# Minibinder substitutions against a bacterial COQ10 START domain protein

The target was a bacterial coenzyme Q-binding protein of the COQ10 START domain family, and the sequence used may be one domain of it. Its modelled binding site spanned strands, loops and a helical stretch.

Target sequence: MGRTHLLERKQTLAAPLEKVFAFFSDASNLEAITPPSLHFQIVTPLPIVMQEGTLIDYRLRLLGVPFSWKTRIDCYEPPVKFVDRQVSGPYDVWRHTHTFAATPEGVEMIDRVEYRLPWSILGDLAHAVYVRRTLEQIFDYRQQTTARLLQETTDRNEWPRLA

Starting minibinder, 93 residues: DDEEELRRIALRELRKGFRQLERLMRELRRHRRRRRNRKRKRGEDDDEEDEEMEQQLENKIRMQYLILVLNLELLMRASSSSSRRRRRRRRRR

A model of the two together, with the target as the first chain:
């Protein structure tokens, strides 16, 4: 059994808490914030009602290799938290926790991903060299794109003043 | 030296990994064969559990393949770098 790895990313977003939560809990936004090179596609018909127990099917490519991925929403606590877990996919374990907290600067969002690759030694070696870097690049793109999209929404609409 | 021992360990793990990949591919072929036989004998469409199991096997095989390719690439980069360093040392002497 391989090691369970942890990736944690923090981002402050200058938008109201409810809007940030709604953005990330809307599955249709997920395609927009995922790097195009992954060829990410939601298979489950849209719109998807987000709640505890919701199942979402995806297709994507990791380093050019195609995968089918099914996740379940294990926890849904608007506007502060939701958790998605891999039911079927490329990992042995994948659990992604999203938390949102209001701050004077906007919203602090934390992505916390617990994951385990199959095949202990070879999986851990691939993680050390390639998988961790690839995940960091995915979240770099996600954070940059999210910031851009939320700013564009703010420029078009008047947001309530941040608390 | 330590570099050579790491290569030996990596090669051993790669051989085990390719054998495991072969076993997974045989399992997928068996699963596909059983599904075809049921469909032919009864004329029934596939059920959801059979399709999910096939997808899980395919995901495992693809992830195994990716991990093996990444480790092969690592081994080849390490070998190339070591050879270049040995050639440079010989030229200085």
């Amino acid at each position: 059994m391989g090691r369970t790895h942890l990736l944690e990313r923090k981002q402050t977003l200058a938008a109201p808490l409810e809007k940030v939560f709604a953005f990330f809990s809307d599955a249709s936004n997920l395609e927009a914030i995922t790097p195009p090179s992954l060829h990410f596609q939601i298979v489950t018909p849209l719109p998807i009602v987000m709640q505890e127990g919701t199942l979402i099917d995806y297709r994507l490519r990791l380093l050019g290799v195609p995968f089918s991925w099914k996740t379940r929403i294990d926890c849904y606590e608007p506007p502060v938290k939701f958790v998605d877990r891999q039911v079927s996919g490329p990992y042995d374990v994948w659990r992604h926790t999203h938390t949102f907290a209001a701050t004077p600067e906007g919203v602090e969002m934390i992505d916390r991903v617990e994951y385990r690759l199959p095949w202990s030694i070879l999986g851990d070696l691939a993680h050390a060299v390639y998988v961790r870097r690839t995940l960091e690049q995915i979240f770099d793109y996600r954070q940059q794109t999210t910031a851009r999209l939320l700013q564009e929404t703010t420029d078009r609409n008047e947001w309530p003043r941040l608390a | 030296d330590d570099e050579e021992e790491l290569r030996r360990i990596a090669l051993r793990e790669l051989r085990k990994g390719f054998r495991q990949l072969e076993r997974l591919m045989r399992e997928l072929r068996r699963h596909r064969r059983r599904r075809r036989n049921r469909k032919r004998k009864r004329g029934e469409d596939d059920d959801e559990e059979d399709e999910e199991m096939e997808q899980q096997l395919e995901n495992k095989i693809r992830m195994q393949y990716l991990i093996l390719v990444l480790n092969l690439e690592l081994l080849m980069r390490a070998s190339s770098s070591s050879s270049r360093r040995r050639r440079r040392r010989r030229r200085r002497r």

All structures and binding effects here came from computation, not measurement. Each mutant was made from and compared with the baseline, the best design up to that point. Substitutions always refer to the binder. The starting design could not be placed reliably on the target, so its contacts were unknown.

## 1. N59->A and R62->Y

The N59->A, R62->Y mutant showed reduced predicted binding. Helix 2 lost an amide and a positive charge, either of which might have supported polar contacts. Neither design had a reliable pose to test that idea, and both substitutions were dropped.

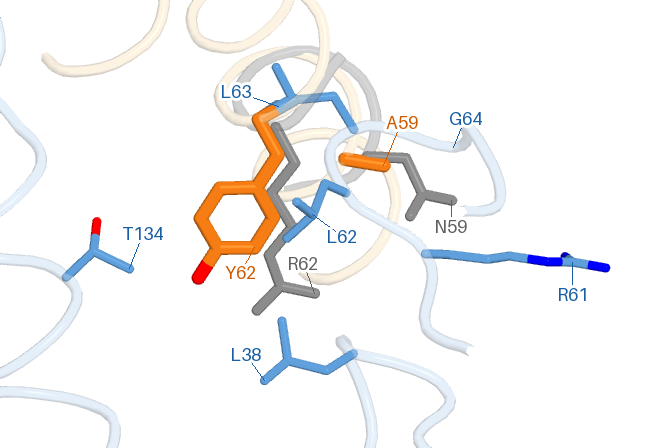
R62->Y and N59->A near target R61, L62 and L63, with the old binder laid onto the new pose (old side chains gray, new orange, target residues blue). Dashes in these pictures mark polar contacts in a single prediction; the text goes by what most predictions agree on, which may be fewer bonds.

## 2. L74->V

Introduced into this binder, L74->V was a neutral change for predicted binding. The shorter valine kept this helix 2 position hydrophobic, which may have been enough. Placement stayed uncertain, and L74 was retained.

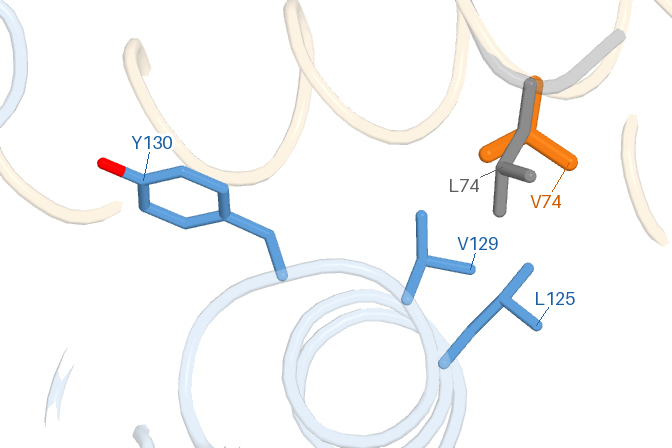
L74->V with target L125, V129 and Y130.

## 3. Q20->E

The computed outcome for Q20->E, compared with the baseline, was a wash. Glutamate added a negative charge to helix 1 while preserving glutamine's shape, perhaps explaining the tolerance. It was not kept.

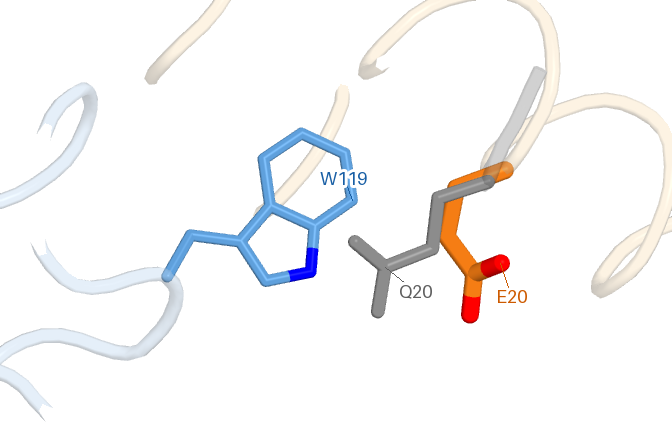
Q20->E beside target W119.

## 4. R30->A

With R30->A, predicted affinity was maintained. Removing a long, charged side chain from helix 1 made little difference, suggesting that it contributed little to binding. The baseline stood.

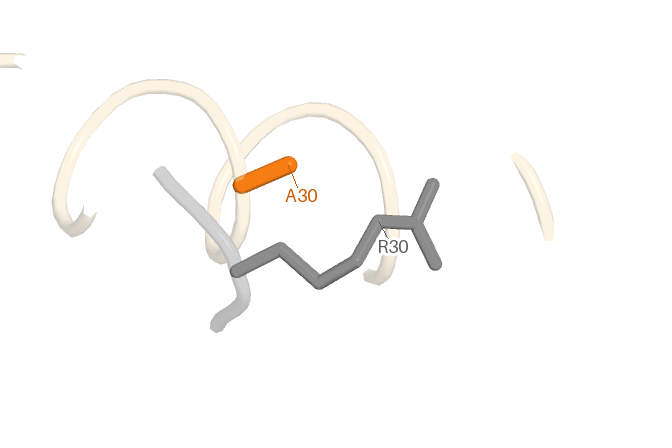
R30->A, with no target residue close enough to draw.

## 5. L21->I

The effect of L21->I on modelled binding was neutral. This helix 1 substitution moved a branch point without changing size or hydrophobicity, so it may have been too subtle to matter. Leucine stayed.

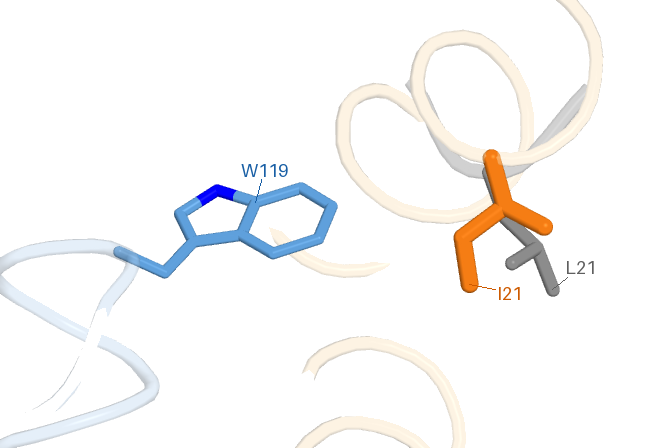
L21->I and target W119.

## 6. N59->L

Here N59->L lowered predicted binding and was discarded. Leucine is close to asparagine in size, but its side chain cannot form hydrogen bonds. As with the first mutant, the loss was consistent with a role for the amide on helix 2, though no dependable contacts confirmed it.

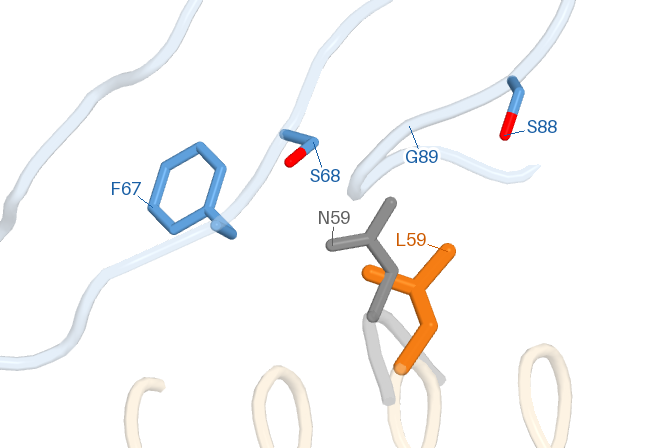
N59->L among target F67, S68, S88 and G89.

## 7. I67->L and E73->Y

The I67->L, E73->Y mutant showed weaker computed binding. On helix 2, one substitution reshaped a hydrophobic side chain and the other replaced an acid with an aromatic ring. Their effects could not be separated, and neither was carried forward.

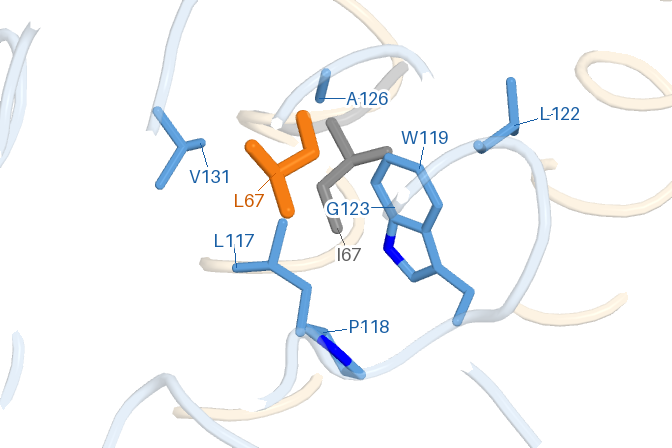
I67->L with target L117, P118, W119, L122 and A126.

## 8. L66->I and L70->I

Introduced together, L66->I and L70->I were neutral for predicted binding. Both helix 2 positions, about a turn apart, kept their volume and nonpolar character. The pose remained unresolved and the baseline unchanged.

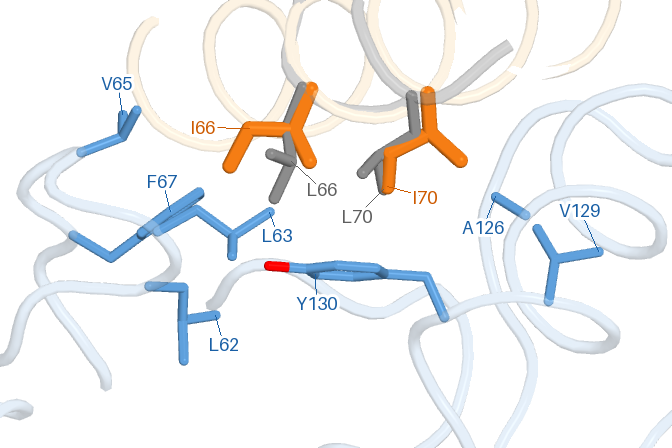
L66->I and L70->I with target L62, L63, F67, A126 and Y130.

## 9. E52->D and L70->I

Against the baseline, the modelled outcome for E52->D with L70->I was about even. Both were conservative helix 2 substitutions, shortening an acid and rebranching a hydrophobic side chain. The pair produced no trustworthy pose and was set aside.

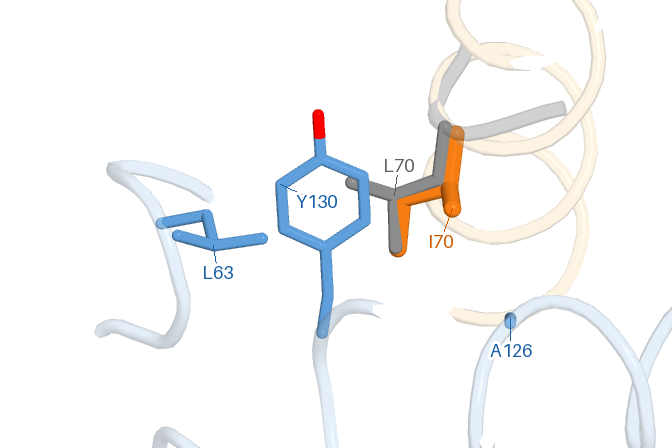
L70->I near target L63, A126 and Y130.

## 10. L68->K

With L68->K, predicted affinity worsened. Lysine put a charge at a hydrophobic helix 2 position, which would be costly if it faced nonpolar target surface. L68 was retained.

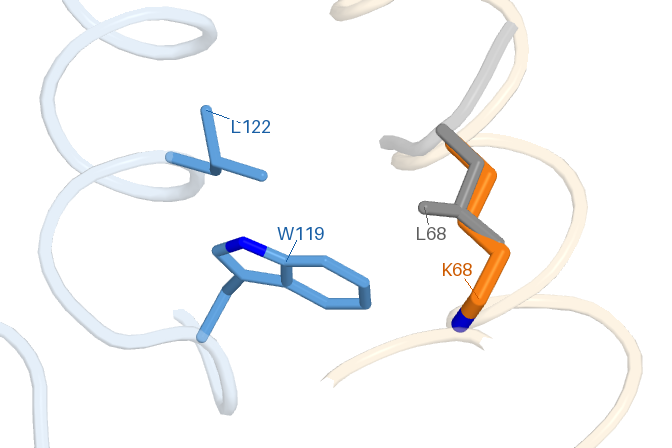
L68->K beside target W119 and L122.

## 11. I67->S

The effect of I67->S on computed binding was a reduction. Small, polar serine removed most of this helix 2 side chain, suggesting that isoleucine's nonpolar bulk or shape mattered. The loss with I67->L and E73->Y was compatible with a shape preference without proving one. Isoleucine stayed.

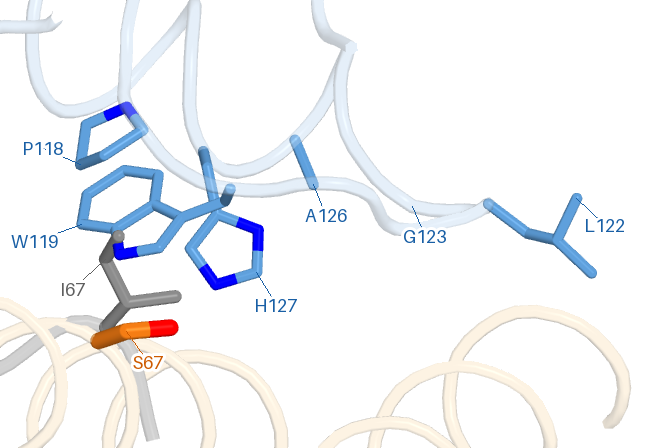
I67->S among target P118, W119, L122, G123 and A126.

## 12. L70->F

Here L70->F lowered expected binding and was rejected. Isoleucine had been tolerated at this helix 2 position in two double mutants, so the larger, rigid ring may have been a poor fit.

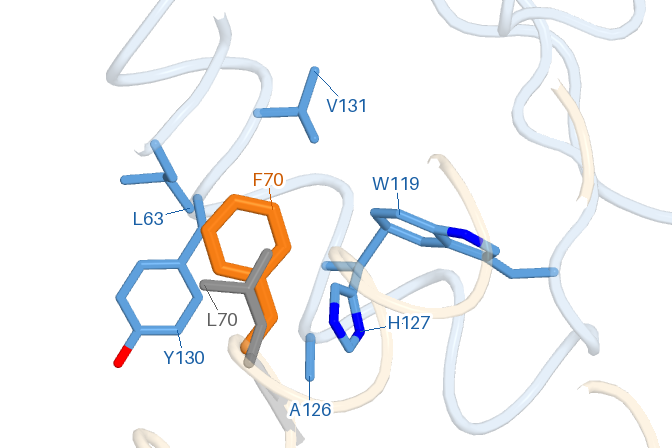
L70->F with target L63, A126, H127 and Y130.

## 13. M63->A and N71->A

The M63->A, N71->A mutant showed reduced predicted binding. Helix 2 gave up a flexible hydrophobic side chain and a hydrogen-bonding amide at once, and either could have caused the loss. The starting design remained the baseline.

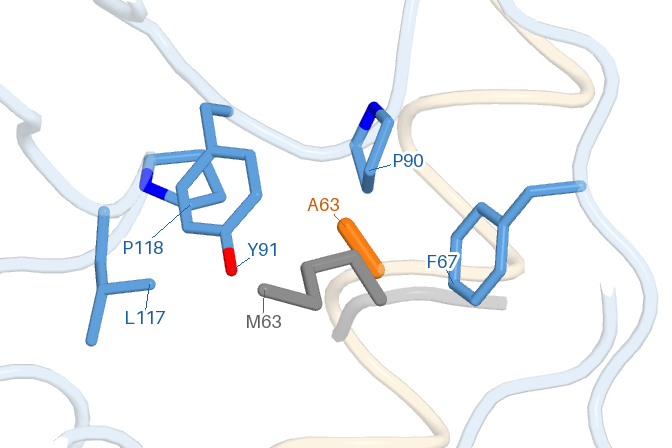
M63->A among target F67, P90, Y91, L117 and P118.

## 14. A10->L and L70->I

Introduced into this binder, A10->L with L70->I was a large improvement for predicted binding. The model now placed the binder with confidence. On helix 2, I70 rested against target L63, A126 and Y130, a largely nonpolar patch suited to an aliphatic side chain. On helix 1, L10 only grazed target L122 and L125.

L70->I had brought no gain with other partners, which hinted that A10->L or the combination mattered. Neither was tested alone, however, and the slight contacts of L10 did not explain so large a change. Both substitutions entered the baseline.

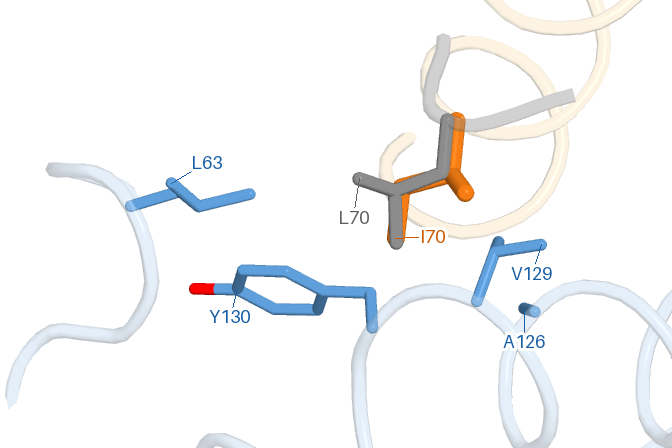
L70->I with target L63, A126, V129 and Y130.

## 15. Q64->R

The computed outcome for Q64->R, compared with the new baseline, was a large gain. On helix 2, Q64 had lain against target W119, whereas R64 reached both P118 and W119. Arginine's long chain and flat, charged tip suit ring surfaces, which may have improved the fit on this loop.

Elsewhere, binder Q55 gained contact with target S68 and binder N59 with target F67, while binder I70 lost target L63. Part of the benefit may therefore have come from the helix settling differently. R64 was carried forward.

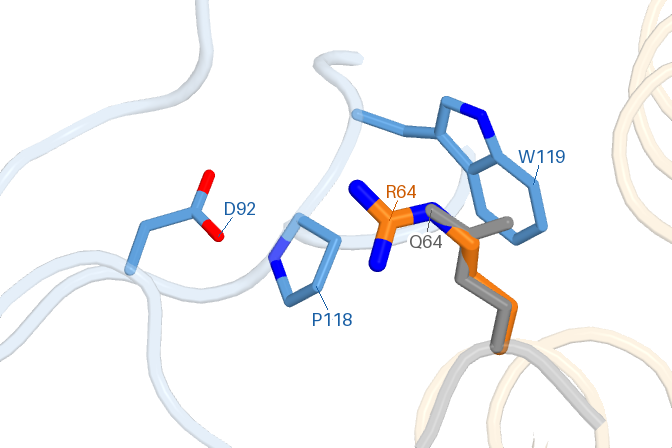
Q64->R near target D92, P118 and W119.

## 16. R64->V and I67->M

With R64->V and I67->M, predicted affinity worsened sharply. In the baseline, R64 covered target P118 and W119, while I67 nestled among target L117, P118, W119, L122, G123 and A126. The mutant could no longer be positioned reliably. Valine may have lacked the reach of arginine, or flexible methionine may have filled isoleucine's place poorly. Both helix 2 substitutions were dropped.

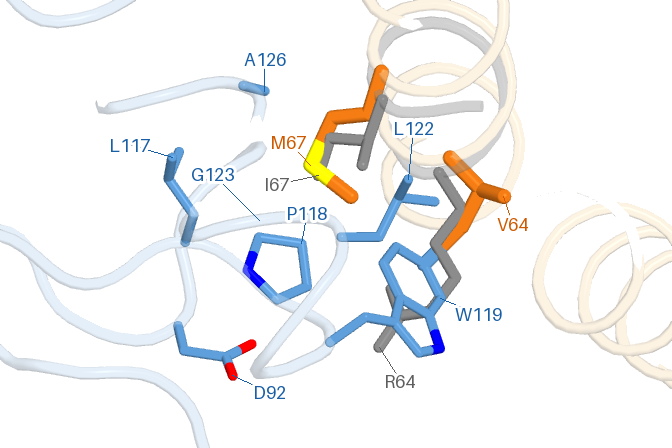
R64->V and I67->M with target D92, P118, W119, L122 and A126.

## 17. G17->S and N71->F

The effect of G17->S with N71->F on modelled binding was a large reduction. On helix 1, G17 had only brushed target W119, and S17 made fuller contact. On helix 2, N71 had both touched target L122 and hydrogen-bonded to its backbone, whereas F71 lay against L122 and L125 without that bond.

Binder E13 and L14 also lost target L122, and binder M63 lost target L117. The missing hydrogen bond or the added bulk at either position may have unseated the binder. Neither substitution was kept.

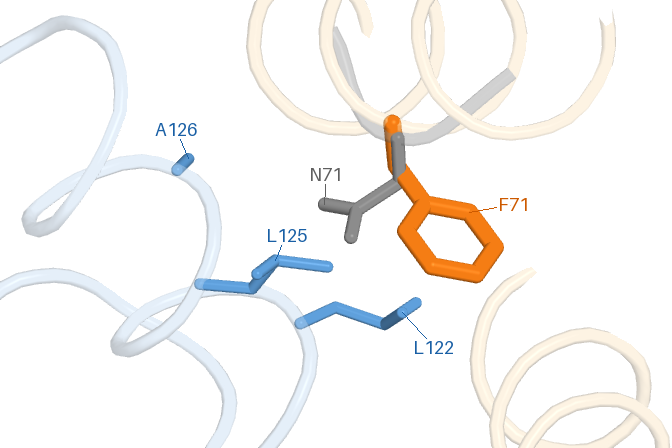
N71->F beside target L122, L125 and A126.

## The final design and what the target favored

The best design carried A10->L, Q64->R and L70->I. It had a confidently modelled interface and was predicted to bind far better than the start.

Final sequence: DDEEELRRILLRELRKGFRQLERLMRELRRHRRRRRNRKRKRGEDDDEEDEEMEQQLENKIRMRYLILVINLELLMRASSSSSRRRRRRRRRR

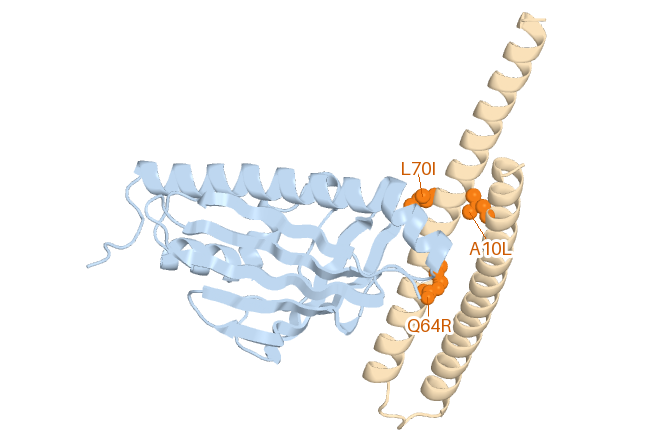
The final complex, with the target pale blue, the binder pale orange and side chains that differ from the start as orange spheres.

The predictions favored a hydrophobic face on binder helix 2. M63 met target F67, P90, Y91, L117 and P118, while binder L66 met target L62, L63, V65 and F67. Binder I67 sat where the target's W119 loop joined a helix, with binder L68 and a long arginine at position 64 also against W119. Further along, aliphatic I70 and L74 covered target A126, V129 and Y130.

Polar binder residues flanked this face. N59, R62 and N71 hydrogen-bonded to the target backbone at S68, P66 and L122, respectively, which may explain why every mutant replacing them fared worse. From helix 1, E13 and L14 touched target L122. Binder Q20 hydrogen-bonded to target W119, although glutamate there had been tolerated in the starting design.

Overall, the predictions favored keeping the three backbone-binding side chains, R64, I67 and the L10 and I70 pair. They disfavored leucine at binder position 59, serine at 67, lysine at 68 and phenylalanine at 70. Trimming M63 or R64 and enlarging N71 also looked unfavorable, though that evidence came only from double mutants.